Mutating a nanobody against a TNase-like protein

The target was a TNase-like domain-containing protein from a Geminicoccaceae bacterium, and the binder was a nanobody (VHH) of 113 residues.

Target sequence: MFAGLPVGRPAAGGGRRIVAVGEGLSLIGDDGSTMRLAHVEFVRRKTGGRWLPVDGRLRDWIARRVIGLPAGSGESFDRGGRLLVDPLLASGRSIALELVEAGHAVFRPDLGTAPDPRRMLDAEERARRASLGVWAGGMAGPVDQGMASHLIGYYGLVTGRILHSAEARYYLYVNFGDRWSEDFTLRVPKDDINPLRRAGLDLMLLEGQTVRVRGWVFEENGPMIEIRHRHAVEVLG

Starting nanobody sequence: DVQLQASGGGSVQAGGSLRLSCVASQNLDDFSLLGWYRQVPGSQRERVALINSAGTSYAGSVEGRFTISRDNAKNSIYLQMNNLKPEDSAVYYCRASNINEYWGQGTQVTVSS

This is the structural model for those sequences.
């Protein structure tokens, strides 16, 4: 006679299984490991310098879908050393895709390597057009580049026409306004220019085009996003 | 000190062609971006065509009619302008940039109906 709740066993075939979803939306494996959901960023707000708690209904929504499933294989880690995973649901769709399609998260292409980034972008656009979840209140934008300062400290989407690109010692800078020290800017580390170009993104050749850009917005002579991934930039025309 | 010398402008009737040239004072491989821009008085300078080691891009209003090219042996970039229209009338400037940005003096293109 056993007295405790059973703990999930490792799956046959060597995969760890998800047994819980933590308060910060981490995934807990049956081996005790803590994992992070790949390919998505959750929209969180600050009050008085502190992040607001994650909505418990979102945690439950995720838990109902992933608990008991294999975590999947992952080779990438976040900065805190957590393995990035994107569990496949019974439907054959990944949880990251389901989150984005439901409007519960924003696609983050630099958080692991998504197998189908276009499908993620399309699902996100459908959620955005339907005003689902995070898109209902405009919490992640998209905002016009002139309003990008409102997103400083957050992950969000910014839209604008590229006016000029300027190569500097360590970065390529891409400017959207005439006042380069105040207006929205993209930067690309010099070592990433050629990899991005090989992936199909040559920001120097996009002057005059309207783009939608996603990323963490930080302050450096105005609001700025650093581009390290091809799918952080969508060309709109 | 980098110098860009633009030439090849002139007057032409609608439907005609012109070829602009821009000679740099040093090897074109020293620059990460080369291009042609144009400006009508009272308006901001606008991109016409860009070229780098990976490819080219064009303003929508000139795509299919204009072609940018380069000749490293002559330190030159060119803009072949075909099927010219009156709205193509402007001063055309060449650009070359690396960590610094350099502009030619401009060459006038006038297209009459």
């Amino acid at each position: 006679m056993f007295a405790g709740l059973p703990v999930g066993r490792p799956a046959a075939g060597g995969g760890r299984r998800i047994v819980a979803v933590g308060e910060g939306l981490s995934l807990i494996g049956d081996d005790g490991s803590t994992m992070r959901l790949a390919h998505v960023e959750f929209v969180r707000r600050k009050t008085g310098g502190r992040w607001l708690p994650v909505d418990g209904r979102l945690r439950d929504w995720i838990a109902r879908r992933v608990i008991g499933l294999p975590a999947g294989s992952g080779e990438s880690f976040d900065r805190g050393g957590r393995l990035l995973v994107d569990p496949l649901l019974a439907s054959g769709r990944s949880i990251a895709l389901e989150l984005v399609e439901a409007g519960h998260a924003v696609f983050r292409p630099d958080l692991g390597t998504a197998p189908d980034p276009r499908r993620m972008l399309d699902a996100e656009e459908r959620a955005r057009r339907a005003s689902l979840g995070v898109w209902a209140g405009g919490m992640a934008g998209p905002v016009d580049q002139g309003m990008a300062s409102h997103l400083i400290g957050y992950y969000g989407l910014v839209t604008g026409r590229i006016l000029h690109s300027a190569e500097a010692r360590y970065y390529l800078y891409v400017n959207f306004g005439d006042r380069w020290s105040e207006d929205f800017t993209l930067r690309v580390p010099k070592d990433d220019i050629n990899p991005l170009r090989r992936a199909g993104l040559d920001l120097m050749l996009l002057e005059g085009q309207t783009v939608r850009v996603r990323g963490w917005v930080f302050e450096e002579n105005g609001p700025m996003i650093e581009i390290r991934h091809r799918h952080a930039v969508e060309v709109l025309g | 000190d980098v110098q860009l010398q633009a030439s090849g402008g002139g007057s032409v009737q609608a439907g005609g062609s012109l070829r602009l040239s821009c000679v740099a004072s040093q090897n074109l491989d020293d620059f990460s971006l080369l291009g042609w821009y144009r400006q009508v008085p009272g308006s901001q300078r606008e991109r016409v065509a860009l070229i780098n080691s990976a490819g080219t891009s064009y303003a929508g209003s000139v795509e299919g009619r204009f072609t940018i090219s380069r000749d490293n042996a002559k330190n030159s970039i060119y803009l072949q302008m075909n099927n010219l229209k009156p709205e193509d009338s402007a001063v055309y400037y060449c650009r070359a940039s690396n960590i610094n940005e350099y502009w030619g003096q401009g060459t006038q293109v006038t297209v009459s109906s």

The site spanned helix, strand and loop. The target's Met204 and Leu205 formed a helical hydrophobic patch, accompanied by the basic Arg197, the acidic loop residues Asp202 and Glu207, and a strand that included His164 and Glu167. Residues are numbered sequentially along each chain, not by an antibody scheme.

In the starting model, the nanobody covered the hydrophobic patch with its CDR1 and CDR2 loops and met the strand mainly with CDR3. Its framework residues Tyr37 and Arg47 joined Arg95 of CDR3 around the target's Glu207. Each round tested mutations on the best design so far, called the reference. All structures and binding outcomes here were computed, and none was measured.

Round 1. Versus the reference, a nanobody carrying Ser32 to Asn and Glu101 to Leu was predicted to bind worse. Ser32, in CDR1, had hydrogen-bonded to the target's Glu167 and rested against its Met204, while Glu101, in CDR3, had hydrogen-bonded to the target's His164. A leucine side chain cannot form such a bond, and asparagine places its polar atoms farther out than serine does. Either change could have mattered, but the variant could not be placed reliably on the target, so its contacts were unknown. Neither mutation was kept.

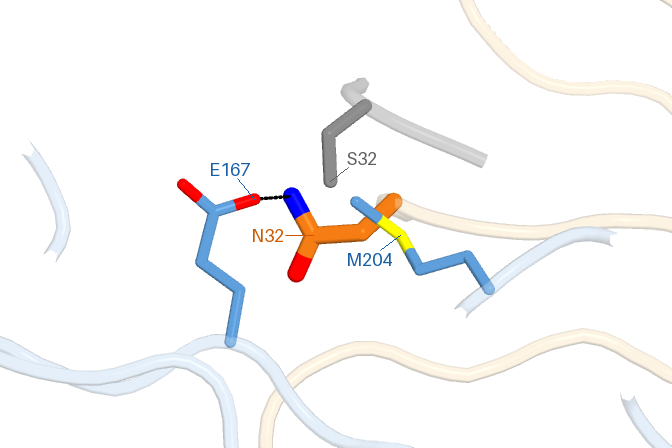
Ser32 to Asn is shown near the target's Glu167 and Met204, with the old side chain in gray, the new one in orange and target residues in blue. These views use one predicted model apiece and draw its polar contacts as dashes; the text goes by what most predictions agree on, which may be fewer bonds.

Round 2. Here Asn52 to Ile and Ile99 to Asn were examined, and predicted binding was diminished by the pair. In CDR2, Asn52 had made a hydrogen bond to the target's Asp202 while lying against its Leu205. In CDR3, Ile99 had leaned on the target's Ala168. The mutations thus removed a polar group from a polar contact and put one into a nonpolar contact. Both were plausible costs, though no dependable model of the complex emerged to tell them apart. The starting design remained the reference.

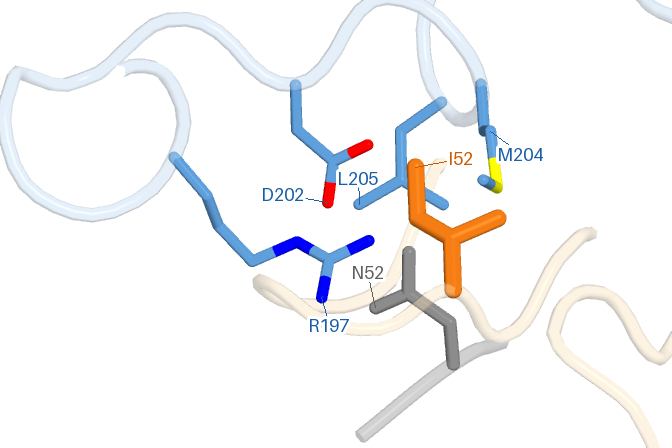
Asn52 to Ile is shown with the target's Arg197, Asp202, Met204 and Leu205.

Round 3. In the variant with Ser53 to Glu and Ser57 to Ile, both in CDR2, the computed association with the target was weaker than in the reference. Ser53 had only grazed the target's Arg197, whereas Ser57 had touched the target's Leu205 and hydrogen-bonded to its backbone. A glutamate near an arginine might look attractive, but isoleucine has no hydroxyl to preserve that backbone bond. The new binding geometry was uncertain, neither mutation could be blamed alone, and both were dropped.

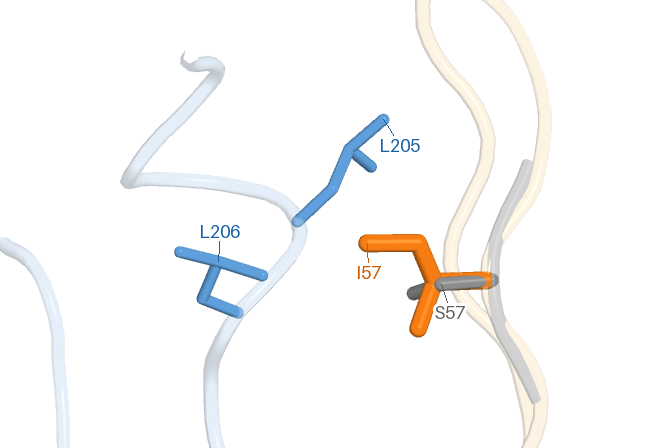
Ser57 to Ile is shown beside the target's Leu205 and Leu206.

Round 4. Once Ser32 to Ala was introduced, the modelled interaction between nanobody and target weakened. Alanine is serine without the hydroxyl, which made this a simple test of that group. Losing the hydrogen bond to the target's Glu167 was the likely cost, although the variant gave no trustworthy structure to confirm it. The reference kept its serine.

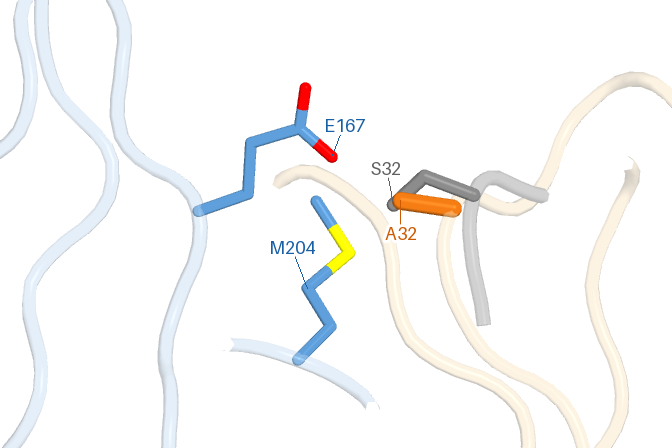
Ser32 to Ala is shown with the target's Glu167 and Met204.

Round 5. When the Ser32 to Gln variant was considered, binding was expected to decrease relative to the reference. Glutamine can form hydrogen bonds, but it is much longer than serine, and no convincing arrangement against the target's Glu167 and Met204 was found. Polarity alone was apparently not enough to replace serine in the starting design, which stayed the reference.

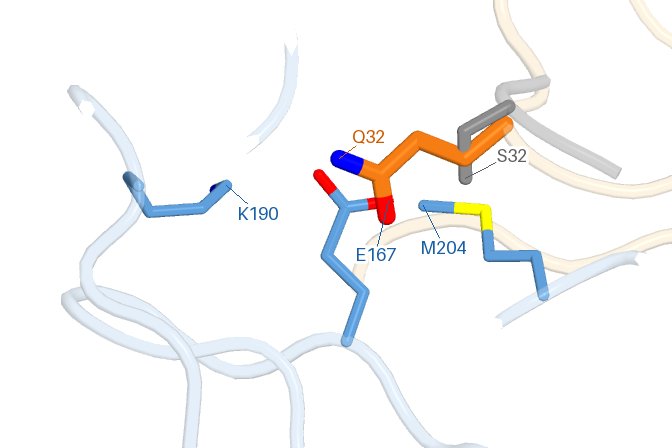
Ser32 to Gln is shown with the target's Glu167, Lys190 and Met204.

Round 6. When Glu101 to Arg was applied to the nanobody, predicted binding went up. The glutamate's hydrogen bond to the target's His164 gave way to an arginine that lay against that histidine and formed a salt bridge with the target's Asp178. Reversing the charge probably helped because a long, positive side chain could reach and complement this acidic loop residue. Elsewhere, the nanobody's Arg47 shifted its packing from the target's Glu207 to Gln209, and the nanobody's Leu50 gained contact with Glu207. This variant became the reference.

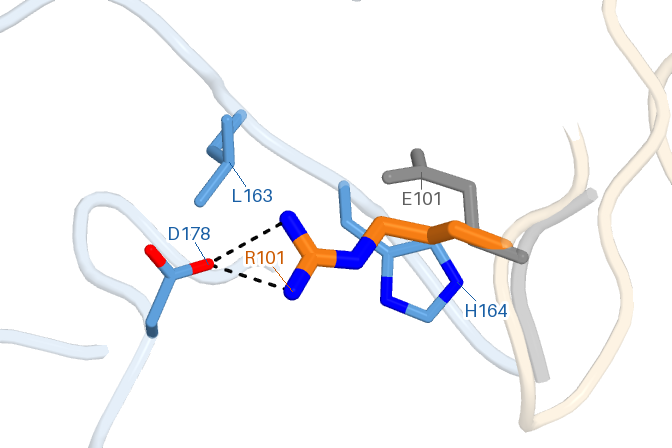
Glu101 to Arg is shown with the target's Leu163, His164 and Asp178.

Round 7. Versus the new reference, the Asn52 to Ser variant was predicted to bind far worse. Serine is polar but shorter than asparagine, so it may have been unable both to reach the target's Asp202 and to fill the space against its Leu205. That remained an inference, since the nanobody's position on the target was no longer well defined. Asn52 was retained.

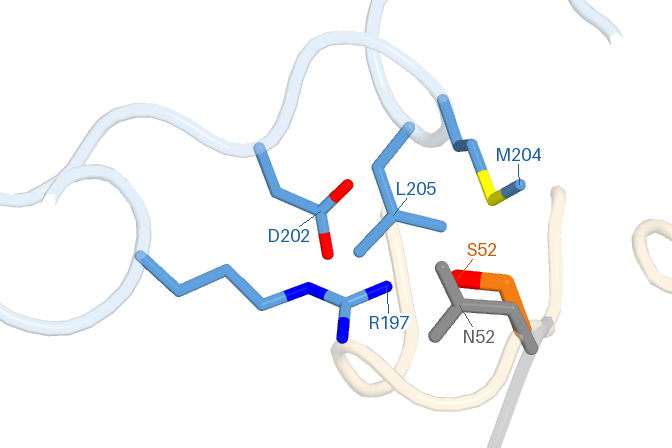
Asn52 to Ser is shown among the target's Arg197, Asp202, Met204 and Leu205.

Round 8. Here Ala54 to Thr, in CDR2, was examined, and computed binding was essentially unaffected by it. Threonine preserved alanine's contact with the target's Arg197 and added a hydrogen bond to its Asp202. An extra bond need not bring a gain, because polar groups must give up bonds to water to make it, and the two effects may have cancelled here. The mutation was not carried forward.

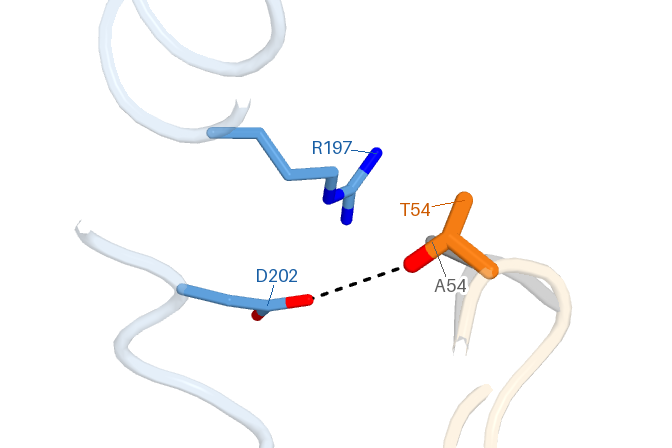
Ala54 to Thr is shown next to the target's Arg197 and Asp202.

Round 9. In the Leu50 to Ile variant, the predicted hold on the target was much weaker than in the reference. Leu50, in CDR2, had nestled against the target's Leu205 and Glu207. Isoleucine has the same size and a similar hydrophobic character, but it branches closer to the backbone. So large a loss suggested that shape mattered here, though there was no reliable model to reveal a particular clash or gap. Leucine stayed.

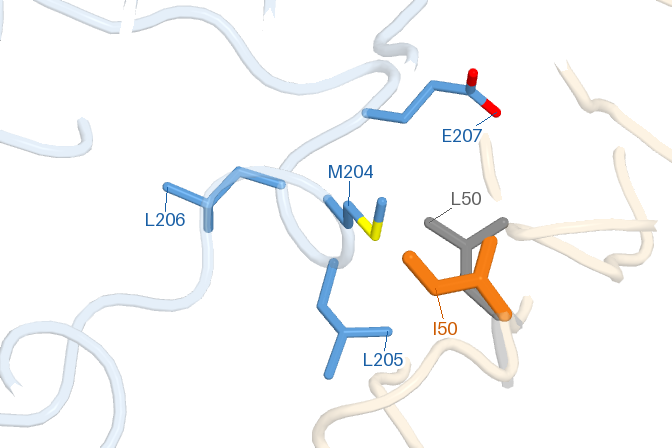
Leu50 to Ile is shown with the target's Met204, Leu205, Leu206 and Glu207.

Round 10. Once Ala54 to Asp and Gly55 to Glu were introduced, the modelled interaction weakened sharply. Ala54 had sat against the target's Arg197, and Gly55 had only brushed its Leu205. Acidic side chains in this part of CDR2 might attract the arginine, but they also risk repulsion from the target's nearby Asp202. Replacing glycine could have strained the loop as well. The complex was too uncertain to separate these explanations, and the pair was discarded.

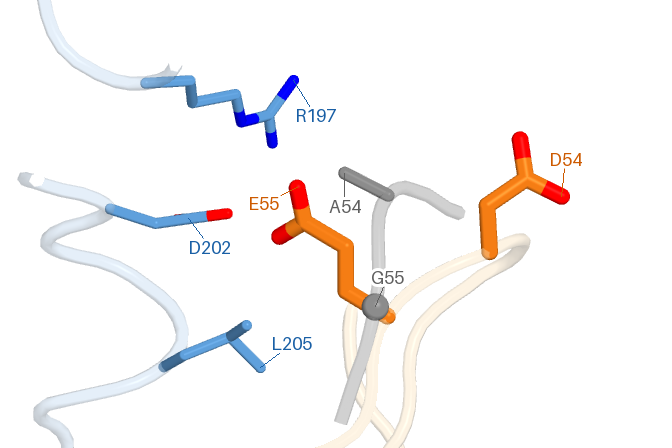
Ala54 to Asp and Gly55 to Glu are shown with the target's Arg197, Asp202 and Leu205.

Round 11. When the variant with Ile51 to Phe and Arg101 to Lys was considered, binding was expected to decrease greatly relative to the reference. Ile51, in CDR2, had scarcely met the target's Leu205, so a bulky ring there may have disturbed the nanobody's own packing. Lysine kept the positive charge at position 101 but lacked arginine's flat guanidinium group, which may have suited the target's His164 and Asp178. With no clear structure and neither mutation tested alone, the cause stayed open. The reference was unchanged.

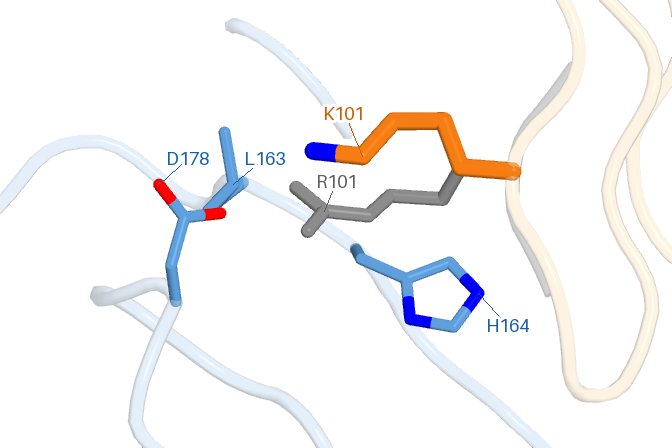
Arg101 to Lys is shown near the target's Leu163, His164 and Asp178.

Round 12. When Ser57 to Gly and Asn98 to Phe were applied, predicted binding went down steeply. Glycine removed the side chain from a position that had hydrogen-bonded to the backbone of the target's Leu205. Asn98, in CDR3, had made only glancing contact with the target's Ser165 and Ala166, and there may have been no room for phenylalanine. The variant's contacts could not be established. As in round 3, a loss accompanied the replacement of Ser57, but a second mutation again obscured the cause. Both were rejected.

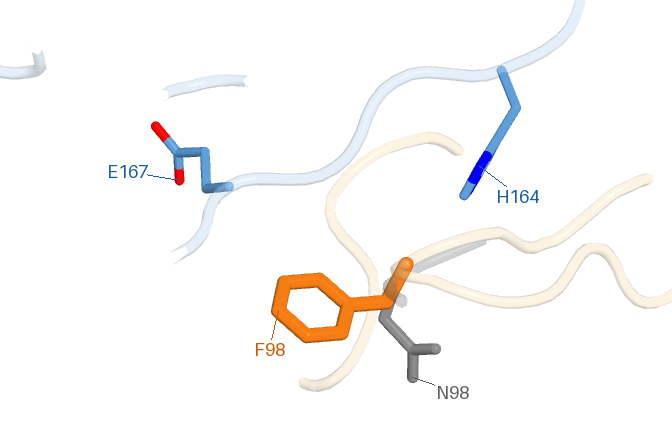
Asn98 to Phe is shown with the target's His164 and Glu167.

Round 13. Versus the reference, the Asn52 to Leu variant was computed to bind far worse. Leucine resembles asparagine in size and branching but cannot donate a side-chain hydrogen bond to the target's Asp202, and the variant found no well-supported placement. Read alongside round 7, this suggested that the position needed reach and polarity together. Asn52 again stayed.

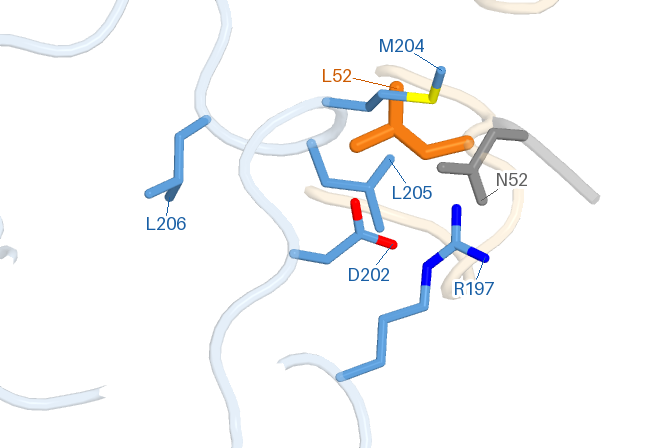
Asn52 to Leu is shown with the target's Arg197, Asp202, Met204, Leu205 and Leu206.

Round 14. Here Asn52 to Ser and Arg101 to Ser were examined together, and predicted binding was greatly diminished by them. They shortened the side chains that had reached the target's Asp202 and Asp178, respectively, and left the binding geometry unresolved. Because Asn52 to Ser had already caused a large loss alone, this round said little about position 101. Neither mutation was adopted.

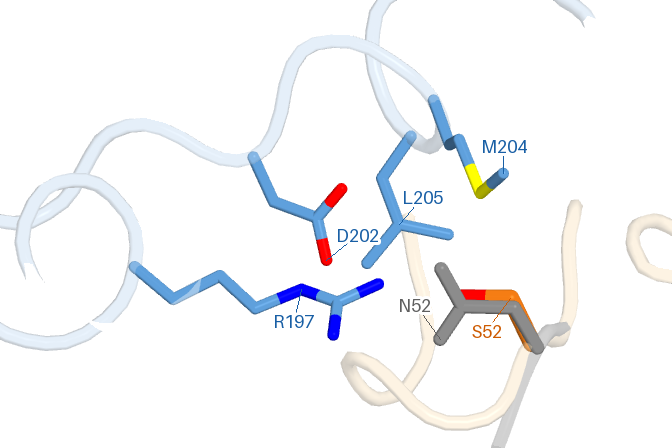
Asn52 to Ser is shown near the target's Arg197, Asp202, Met204 and Leu205.

Round 15. In the Arg101 to Ser variant, the modelled association with the target was far weaker than in the reference. This time the change at position 101 stood alone. Serine has no charge to pair with the target's Asp178 and little surface to lay against its His164. Although no credible complex was obtained, the result supported the idea that arginine's contacts mattered, and Arg101 was kept.

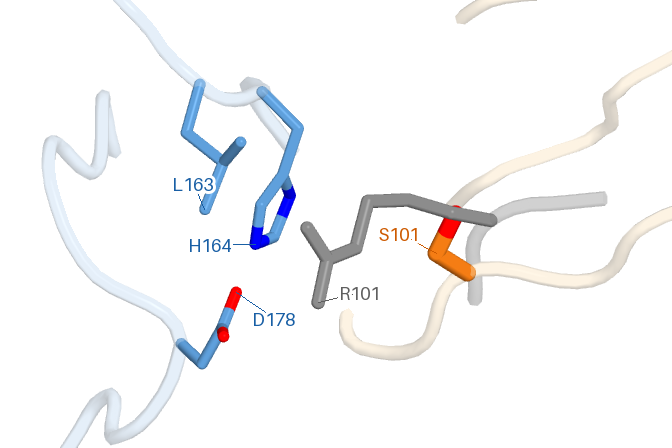
Arg101 to Ser is shown with the target's Leu163, His164 and Asp178.

Round 16. Once Ser32 to Gln and Thr56 to Trp were introduced, the predicted interaction strengthened greatly. In the Arg101 reference, Ser32 had only skimmed the target's Met204. Gln32 packed against both Met204 and Glu167 of the target and hydrogen-bonded to the Glu167 backbone. Trp56, in CDR2, hardly touched the target's Leu205, like the threonine before it, so its contacts did not explain the gain. Yet glutamine could not take sole credit, having fared worse alone in round 5. It may have needed Arg101 or Trp56, or tryptophan may have helped indirectly. Both mutations were carried forward.

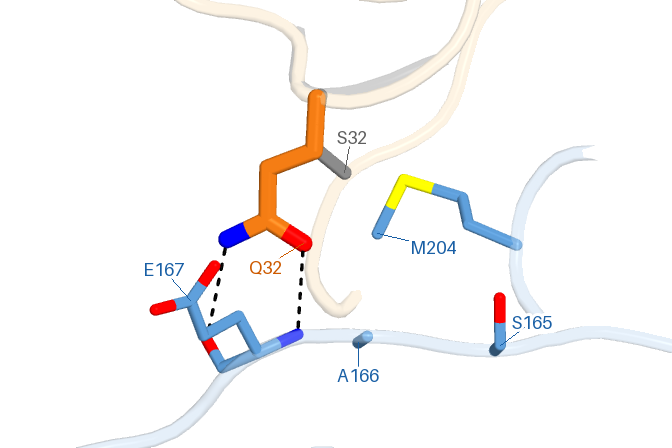
Ser32 to Gln is shown with the target's Ser165, Ala166, Glu167 and Met204.

The best design overall combined Ser32 to Gln, Thr56 to Trp and Glu101 to Arg. It was predicted to bind far better than the starting nanobody, and its interface was modelled with confidence.

Final nanobody sequence: DVQLQASGGGSVQAGGSLRLSCVASQNLDDFQLLGWYRQVPGSQRERVALINSAGWSYAGSVEGRFTISRDNAKNSIYLQMNNLKPEDSAVYYCRASNINRYWGQGTQVTVSS

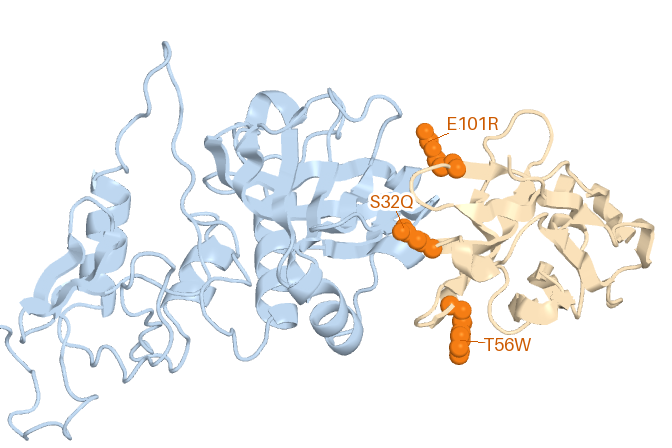
The whole final complex is shown with the target in pale blue, the nanobody in pale orange and the side chains that differ from the start as orange spheres.

The predictions favored a binder that covered the target's Met204 and Leu205 with Leu33 and Leu50 and supplied partners for the acidic residues around them. The nanobody's Tyr37, Arg47 and Arg95 engaged the target's Glu207, its Asn52 bonded to Asp202, and its Arg101 paired with Asp178. Further hydrogen bonds ran from the nanobody's Ser57 to the target's Leu205, from Asn98 to His164, and from Gln44 and Arg45 to Arg161. Leu33, Arg95 and the framework positions were never mutated, so their roles rested on the models alone.

The clearest predicted preferences in the nanobody were a long, positive arginine at 101, an asparagine amide at 52 and leucine's particular shape at 50. Gln32 was favored only in the company of Trp56 and Arg101, while position 54 accepted alanine or threonine. The predictions argued against serine at 52 or 101, hydrophobic replacements at 52 and isoleucine at 50. More tentatively, since these changes came in pairs, they disfavored losing the hydroxyl at 57, acidic residues at 53 to 55, phenylalanine at 51 or 98, and leucine or lysine at 101.